# Recognition of a bacterial cytoplasmic protein by an antibody Fv

The target was a bacterial cytoplasmic protein, or possibly one domain of it.

Target sequence: MVQLKPGDPVIYRKPKSSPVPGPRAKQVYPLEKGEAYHYVVDKFWKVIDVNDDGTVEVMTRTGKKHCLEVDDPNMHKAHLLELFMFKKRFPDLD

Starting Fv: VH: QVQLQESGPGLVKPSQTLSLTCSFSGFGLLLLLLSFGWIRQPSGKGLEWLAHIYYDDDKYYNPSLKSRLTISKDTSKNQVSLKITSVTAADTAVYFCARLEYYDRYFDSWGQGTLVTVSS VL: DIQMTQSTSSLSASVGDRVTITCRASQSIGDRLNWYQQKPGKAVKLLIYWAFMLQSGVPSRFSGSGSGTDYTLTISSLQQEDFATYFCQQSYSRSFTFGQGTKLEIK

Structure prediction before any mutation:
Amino acid sequence: MVQLKPGDPVIYRKPKSSPVPGPRAKQVYPLEKGEAYHYVVDKFWKVIDVNDDGTVEVMTRTGKKHCLEVDDPNMHKAHLLELFMFKKRFPDLD
Amino acid sequence: QVQLQESGPGLVKPSQTLSLTCSFSGFGLLLLLLSFGWIRQPSGKGLEWLAHIYYDDDKYYNPSLKSRLTISKDTSKNQVSLKITSVTAADTAVYFCARLEYYDRYFDSWGQGTLVTVSS
Amino acid sequence: DIQMTQSTSSLSASVGDRVTITCRASQSIGDRLNWYQQKPGKAVKLLIYWAFMLQSGVPSRFSGSGSGTDYTLTISSLQQEDFATYFCQQSYSRSFTFGQGTKLEIK
Repeated sequence: MVQLKPGDPVIYRKPKSSPVPGPRAKQVYPLEKGEAYHYVVDKFWKVIDVNDDGTVEVMTRTGKKHCLEVDDPNMHKAHLLELFMFKKRFPDLD
Repeated sequence: QVQLQESGPGLVKPSQTLSLTCSFSGFGLLLLLLSFGWIRQPSGKGLEWLAHIYYDDDKYYNPSLKSRLTISKDTSKNQVSLKITSVTAADTAVYFCARLEYYDRYFDSWGQGTLVTVSS
Repeated sequence: DIQMTQSTSSLSASVGDRVTITCRASQSIGDRLNWYQQKPGKAVKLLIYWAFMLQSGVPSRFSGSGSGTDYTLTISSLQQEDFATYFCQQSYSRSFTFGQGTKLEIK
């Protein structure tokens, strides 16, 4: 089981629906009625705190904070390759 | 694109250890990044997830069976293995191995399955 | 454990029918629901992941919908090759669970 710690880069695979998916949309599928699309956008965040209740606090590049369960299925710790490929997408915590 | 083939003993006596092997093949460096799971199906019944192993050797087990299960991967042999200790008649099933997609957690390639019967 | 319930164990339909198969989770699973097709003598086939994403190579007559705890697989125009058993599976928890299966029989 992967343990998270403050400073760890994480990728959050955020599901979205909208009539016009943005340029970073992946896995785009039309809704059943065709009025909009389901899709996924990768978000690049960093852990700022790990709580004792099984949650972690993360920060976006714009400084917004979210609280996630450590086992959130949409979140994974970035691998070394992902970190190097997407280094500029992650917030600076240094 | 990934090919999977289960291999097992066919017949196992109660209280023995059941050992299953899944041979996998495909092309390219993606073999190093593969994750796998084991799922079983008793005759006429539904699917039951047993265990899975991620490409980085992180492992998860069905909580109701956890003490009896061991999953392992040997990338040099292109094999994933499952051991189930202390088997009973309730372990009689078809056993499947399947490729697990790491990010979205779905089983997108399955073997044909191998029947294991636990009988005296 | 998150329990997955397919309340209908078997249903019959004719070629050309619109068929729906339902799946209910014991808690909200954040759309982390997959659908599989099983035919005798064939490998199990993934149809849909993340509740509504169609797997490559799956005919477009298959679709998924739902949210929270209630999910549906729809076959818009049933074909003879679609008779099979269909399973839902949650992947919200790392302890995956399957529904009991729904056997679809062609009249």

The site combined the target's N-terminus, strand residues such as Arg13, His38 and Val40, a loop bearing Gln27 and Tyr29, and the stretch around Pro73 and His79. Every structure and binding effect described here was computed rather than measured.

The prefixes H: and L: mark the antibody's heavy and light chains, and unprefixed residues belong to the target. Numbering is sequential along each chain. Each design was built on the running best, initially the starting Fv.

## 1. L:p.Phe52Met, L:p.Leu54Ile and L:p.Ser91Asn

Predicted engagement of the target waned with these changes. In CDR-L2, L:Phe52 had rested against His38, while L:Leu54 had contacted Tyr29 and bonded to it through the backbone. L:Ser91, in CDR-L3, had only grazed Pro73. The variant could not be placed reliably on the target, so the cause remained open.

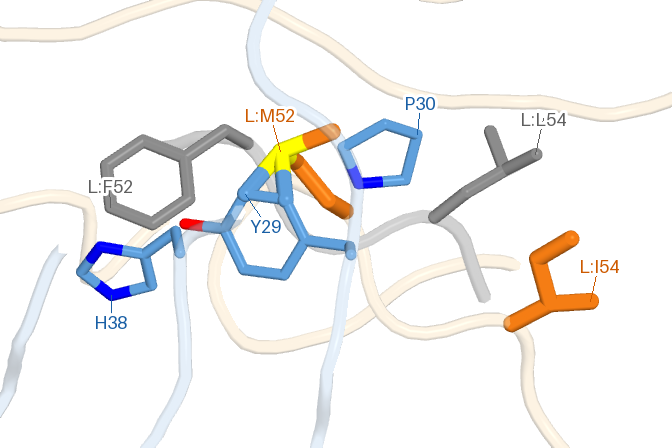
L:p.Phe52Met and L:p.Leu54Ile, old side chains gray and new ones orange, with target residues Tyr29, Pro30 and His38 in blue. The close-ups each come from a single predicted structure, whose polar contacts are dashed; the description keeps to bonds found in a majority of the models.

## 2. H:p.Tyr60Leu, H:p.Tyr102Thr and L:p.Met53Val

Against the running best, modelled binding was about equivalent, and the changes were not kept. H:Leu60 lost a faint contact with Met1, H:Thr102 lost His76, and the shorter L:Val53 scarcely reached Gln27 and Tyr29. A new contact between H:Tyr54 and Met1 may have offset these losses.

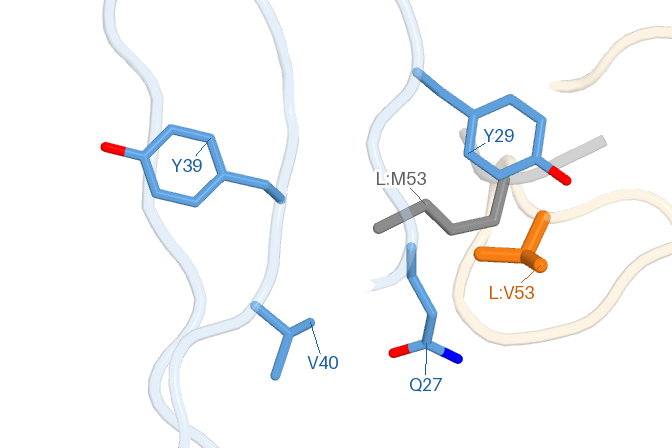
L:p.Met53Val beside Gln27, Tyr29, Tyr39 and Val40.

## 3. L:p.Phe52Leu and L:p.Leu54Phe

Placed in the running best, this pair shifted predicted binding unfavorably. The swap preserved the composition of CDR-L2 but moved its phenyl ring from the position facing His38 to the one facing Tyr29. Shape may therefore have mattered beyond hydrophobicity, although no dependable structure emerged to show how.

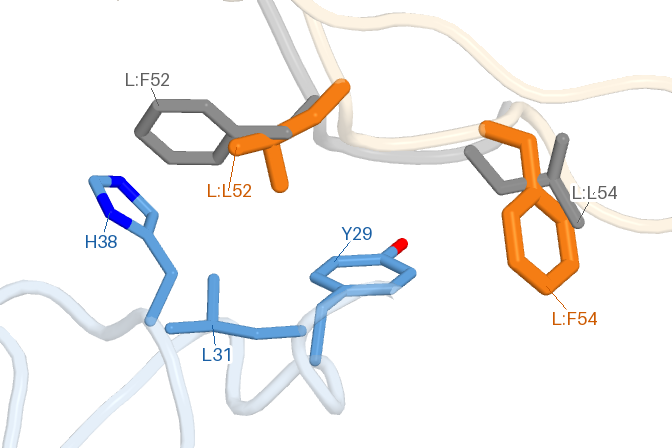
L:p.Phe52Leu and L:p.Leu54Phe with Tyr29, Leu31 and His38.

## 4. H:p.Tyr103Ala

This variant showed far better predicted binding and became the running best. The CDR-H3 tyrosine had lain against Arg13 and His76 and hydrogen-bonded to Glu82. Alanine kept the His76 contact without that bond, and H:Asp104 lost its bond to Gln27. Elsewhere, H:Leu33 met His79 and H:Tyr55 bonded to the Leu80 backbone. Removing the rigid ring may have let the neighboring loops settle closer.

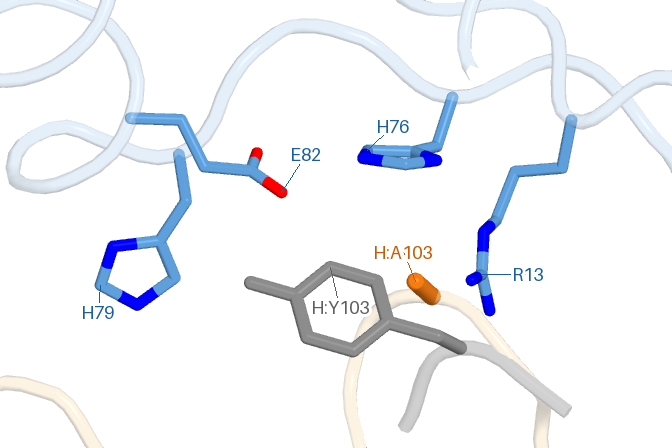
H:p.Tyr103Ala among Arg13, His76, His79 and Glu82.

## 5. H:p.Leu33Asn and L:p.Arg32Val

Computed engagement fell sharply with this pair. H:Leu33, in CDR-H1, had nestled against His79 and Leu81, its backbone bonded to His79. L:Arg32, in CDR-L1, had covered Pro73 and hydrogen-bonded to its backbone and to Asn74. Asparagine offered less nonpolar surface, and valine had no side-chain donor. Either could have been responsible, as the variant's binding geometry was uncertain.

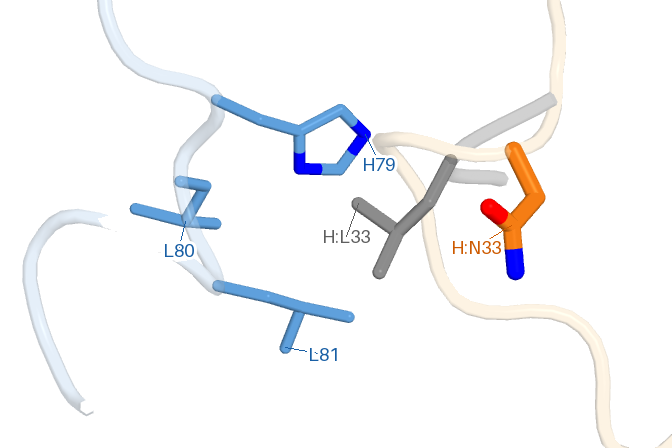
H:p.Leu33Asn, laid onto the earlier design's pose, near His79, Leu80 and Leu81.

## 6. H:p.Lys59Trp, L:p.Tyr49Ser and L:p.Met53Arg

Compared with the running best, this design was predicted to bind worse. H:Trp59 exchanged a backbone hydrogen bond with Met1 for packing, and the short framework residue L:Ser49 lost the tyrosine's bond to Gln27. L:Arg53 bonded to Gln27 but gave up Tyr29, which L:Phe52 now touched. The bond from H:Tyr55 to Leu80 also disappeared, so the new contacts apparently failed to repay the losses.

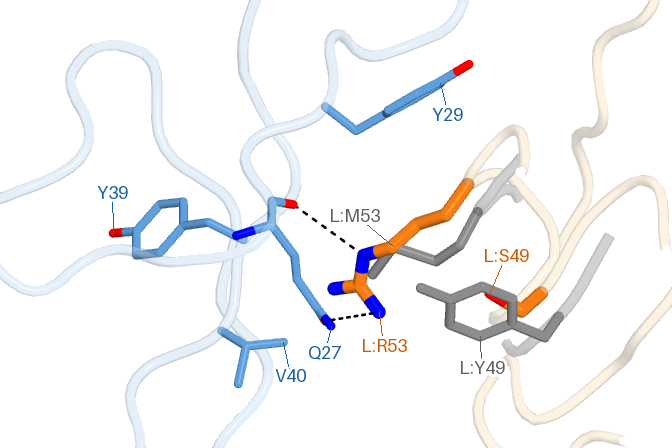
L:p.Met53Arg and L:p.Tyr49Ser with Gln27, Tyr29, Tyr39 and Val40.

## 7. H:p.Arg105Lys and L:p.Leu54Val

These changes moved modelled binding in an unfavorable direction. H:Lys105, in CDR-H3, lost the arginine's contact with Pro73, and L:Val54 lost the backbone bond to Tyr29. Gains elsewhere, including a bond from L:Arg94 to the Val70 backbone, did not compensate. Lysine retained the charge, so the flat guanidinium group may have been what suited this surface.

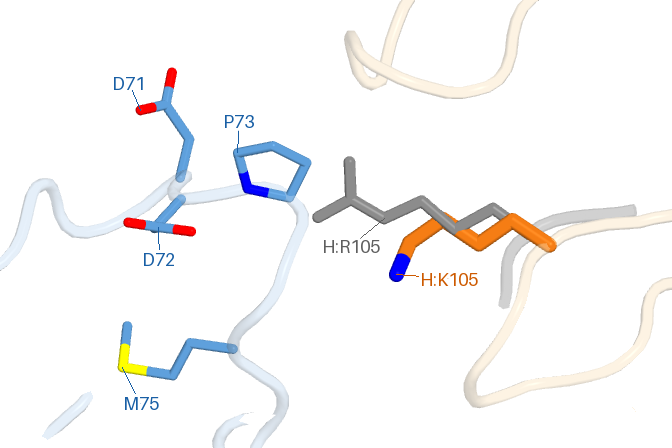
H:p.Arg105Lys near Asp71, Asp72, Pro73 and Met75.

## 8. H:p.Ser35Asp and L:p.Met53Leu

The double variant showed better predicted binding, and both changes were carried forward. H:Asp35, in CDR-H1, made no lasting target contact, like the serine before it, and L:Leu53 lay against Gln27 and Tyr29 as methionine had. H:Asp104 regained its bond to Gln27 while L:Tyr49 lost its own, and L:Phe52 reached Tyr29. Some packing at Arg13 and His76 was lost. The benefit may have been indirect and could not be assigned to either change.

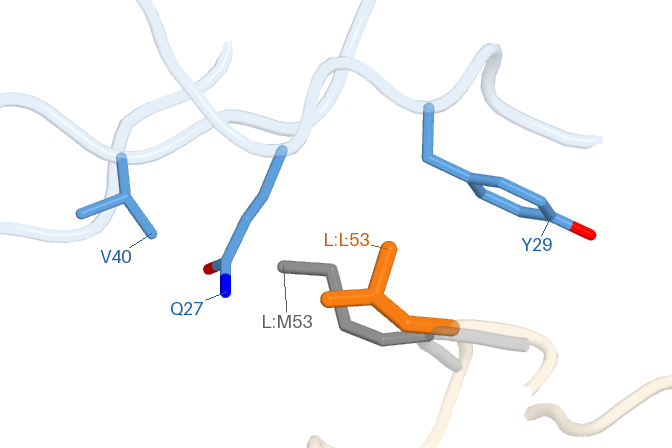
L:p.Met53Leu beside Gln27, Tyr29 and Val40.

## 9. H:p.Leu31Ile

Predicted engagement persisted essentially unchanged, and the running best was retained. Neither isomer made sustained contact with the target from this CDR-H1 position, which plausibly explained the tolerance.

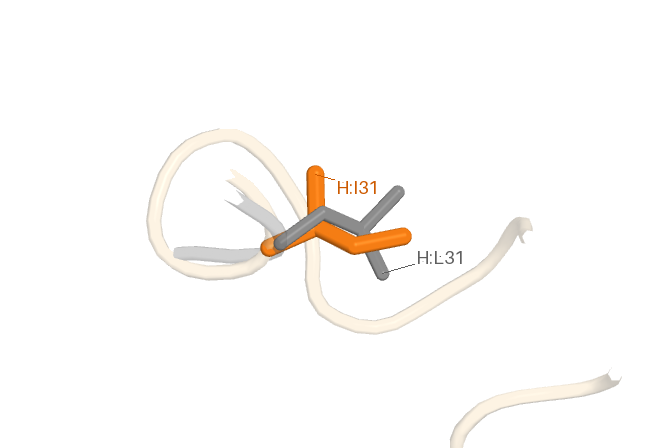
H:p.Leu31Ile, with no target residue near enough to be drawn.

## 10. H:p.Tyr60Phe, H:p.Glu101Asp and H:p.Ala103Arg

This design surpassed the running best in computed binding and replaced it. H:Arg103 spanned Arg13 and His76, whereas alanine had by then touched only Arg13. Lacking a hydroxyl, H:Phe60 lost its bonds to the Met1 and Val2 backbone, but H:Tyr54 closed on both residues and H:Tyr55 on Met1. H:Asp101, like the glutamate, had no persistent target partner. No change could be credited alone, but the tolerance of flexible arginine suggested that size alone had not been the drawback of H:Tyr103.

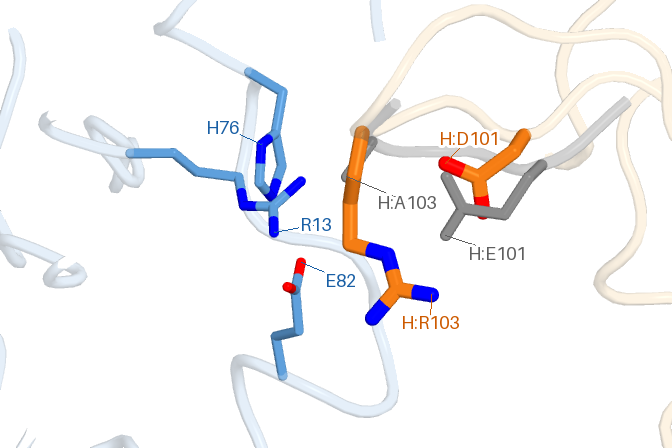
H:p.Ala103Arg and H:p.Glu101Asp with Arg13, His76 and Glu82.

## 11. H:p.Asp35Ser and L:p.Leu53Met

Introduced into the running best, these reversions shifted predicted binding very unfavorably. L:Met53 merely brushed Gln27 and Tyr29, where leucine had fitted closely, and H:Ser35 remained without a target partner. H:Leu33 lost its backbone bond to His79, and H:Tyr54 withdrew from Met1 and Val2. This supported the value of the pair from design 8, again without separating its members.

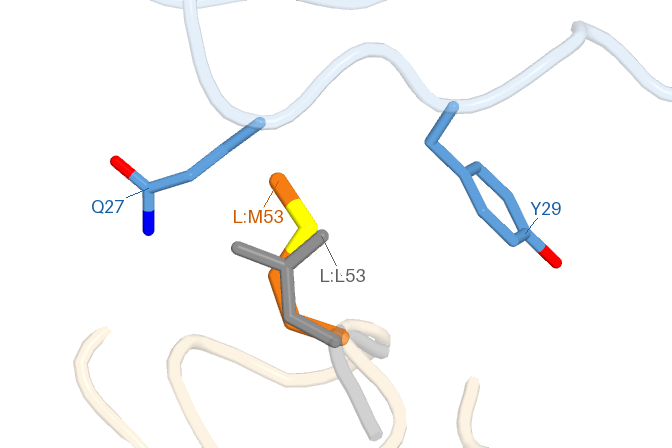
L:p.Leu53Met beside Gln27 and Tyr29.

## 12. H:p.Tyr54Asp

The variant showed far poorer modelled binding. The CDR-H2 tyrosine had covered Met1 and Val2, whereas aspartate held neither, and adjacent H:Tyr55 lost Met1 and Leu80. A short, charged side chain was probably a poor replacement for an aromatic face against the nonpolar side chains of the N-terminus.

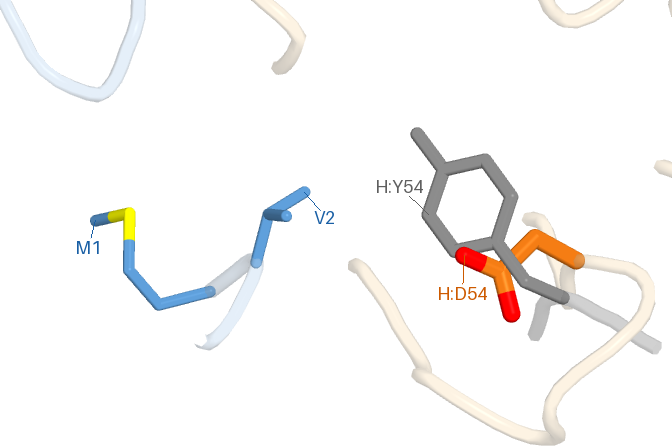
H:p.Tyr54Asp near Met1 and Val2.

## 13. H:p.Lys59Trp

Predicted engagement weakened with this change, now made alone. The CDR-H2 lysine had only skimmed Val2, while tryptophan lay against Met1 and formed a backbone-to-backbone bond with it. However, H:Tyr54 and H:Tyr55 lost their Met1 contacts, and H:Asp56 its bond to that backbone. The bulky indole seemingly gained its hold at its neighbors' expense.

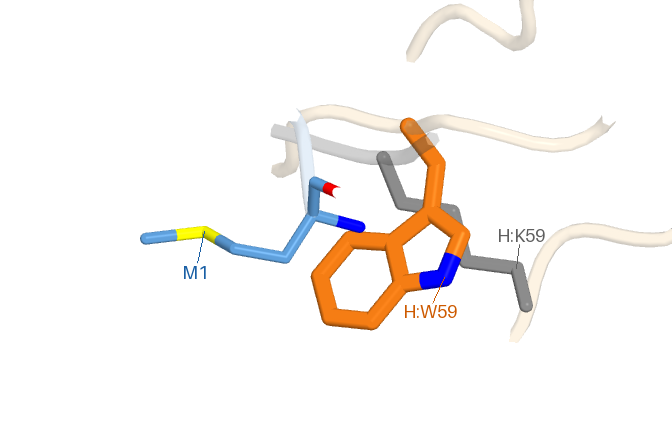
H:p.Lys59Trp beside Met1.

## 14. H:p.Tyr102Val, H:p.Arg105Val and L:p.Arg94Val

Relative to the running best, computed binding was far worse. H:Tyr102 had contacted Met1, His76 and His79 and hydrogen-bonded to Glu82. H:Arg105 and L:Arg94 had each formed a salt bridge with Asp71 and bonded to the nearby backbone. Valine could supply neither their reach nor their polar groups. No trustworthy complex was obtained, and each change's share was unknown.

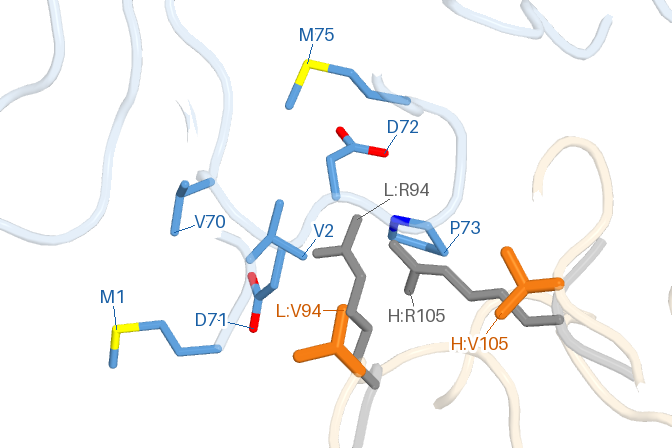
L:p.Arg94Val and H:p.Arg105Val with target residues including Val2, Val70, Asp71, Asp72 and Pro73.

## 15. L:p.Tyr92Glu

In the running best, this change lowered predicted binding steeply. Glutamate still touched Pro73 from CDR-L3, as tyrosine had, so the local contact did not explain the result. Farther away, H:Asp58 lost Gln3, and H:Arg105 its bond to the Asp72 backbone. An added negative charge may have been unwelcome near the acidic Asp71 and Asp72.

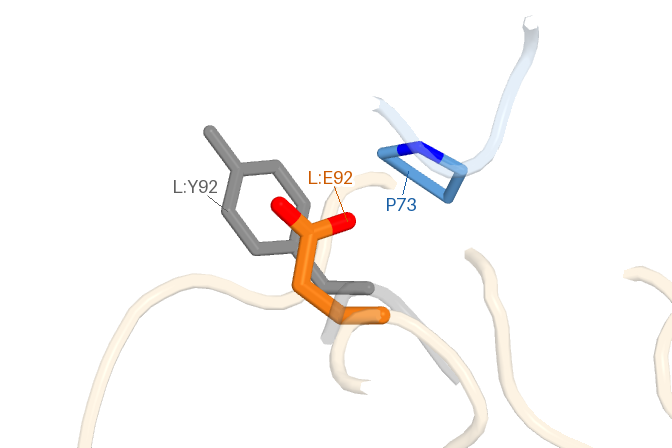
L:p.Tyr92Glu beside Pro73.

## 16. L:p.Arg94Tyr

This variant showed much poorer predicted binding. Tyrosine preserved the CDR-L3 contact with Val2 but lost the salt bridge to Asp71 and the hydrogen bonds to Val70 and Asp71. CDR-H2 also shed contacts with Met1 and Val2. Aromatic bulk apparently could not substitute for arginine's charge and hydrogen-bond donors.

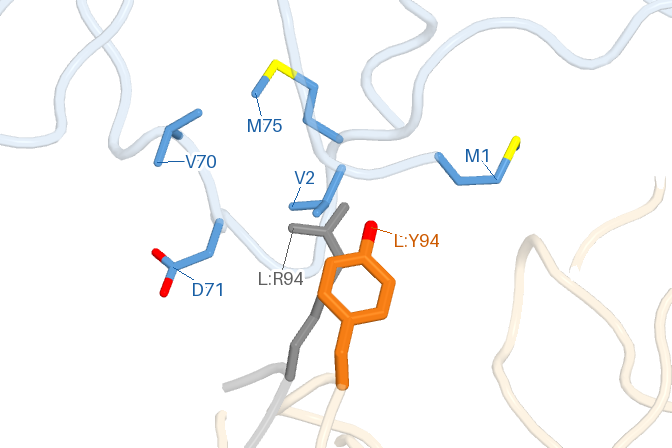
L:p.Arg94Tyr among Met1, Val2, Val70, Asp71 and Met75.

## The final complex and the target's preferences

Design 10 was the best overall, with a confidently modelled interface and far better predicted binding than the starting Fv. Its net changes were H:p.Ser35Asp, H:p.Tyr60Phe, H:p.Glu101Asp, H:p.Tyr103Arg and L:p.Met53Leu.

Final Fv: VH: QVQLQESGPGLVKPSQTLSLTCSFSGFGLLLLLLDFGWIRQPSGKGLEWLAHIYYDDDKFYNPSLKSRLTISKDTSKNQVSLKITSVTAADTAVYFCARLDYRDRYFDSWGQGTLVTVSS VL: DIQMTQSTSSLSASVGDRVTITCRASQSIGDRLNWYQQKPGKAVKLLIYWAFLLQSGVPSRFSGSGSGTDYTLTISSLQQEDFATYFCQQSYSRSFTFGQGTKLEIK

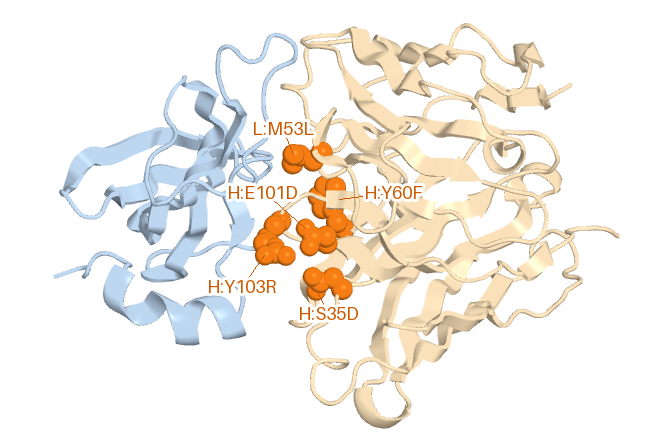
The final complex, target pale blue and binder pale orange, with side chains that differ from the start as orange spheres.

The predictions favored different chemistry on each part of the site. Single changes argued most clearly for aromatic H:Tyr54 over Met1 and Val2, cationic L:Arg94 at Asp71, and uncharged L:Tyr92 at Pro73. Grouped changes lent less direct support to H:Arg105 and L:Arg32 along Asp71 to Asn74, nonpolar H:Leu33 at His79 and Leu81, L:Phe52 at His38, and L:Leu53 at Gln27 and Tyr29 in company with H:Asp35. H:Tyr55, H:Asp56 and H:Asp58 bonded to target backbone, and H:Asp104 paired with Arg13. H:Tyr102 was broadly engaged in the final model, although its replacement had been tolerated in an earlier combination.

The predictions preferred alanine or, with accompanying changes, arginine to H:Tyr103. They disfavored acids in place of H:Tyr54 or L:Tyr92, tryptophan in place of H:Lys59, every combination that replaced L:Leu54, and loss of the arginines facing Asp71.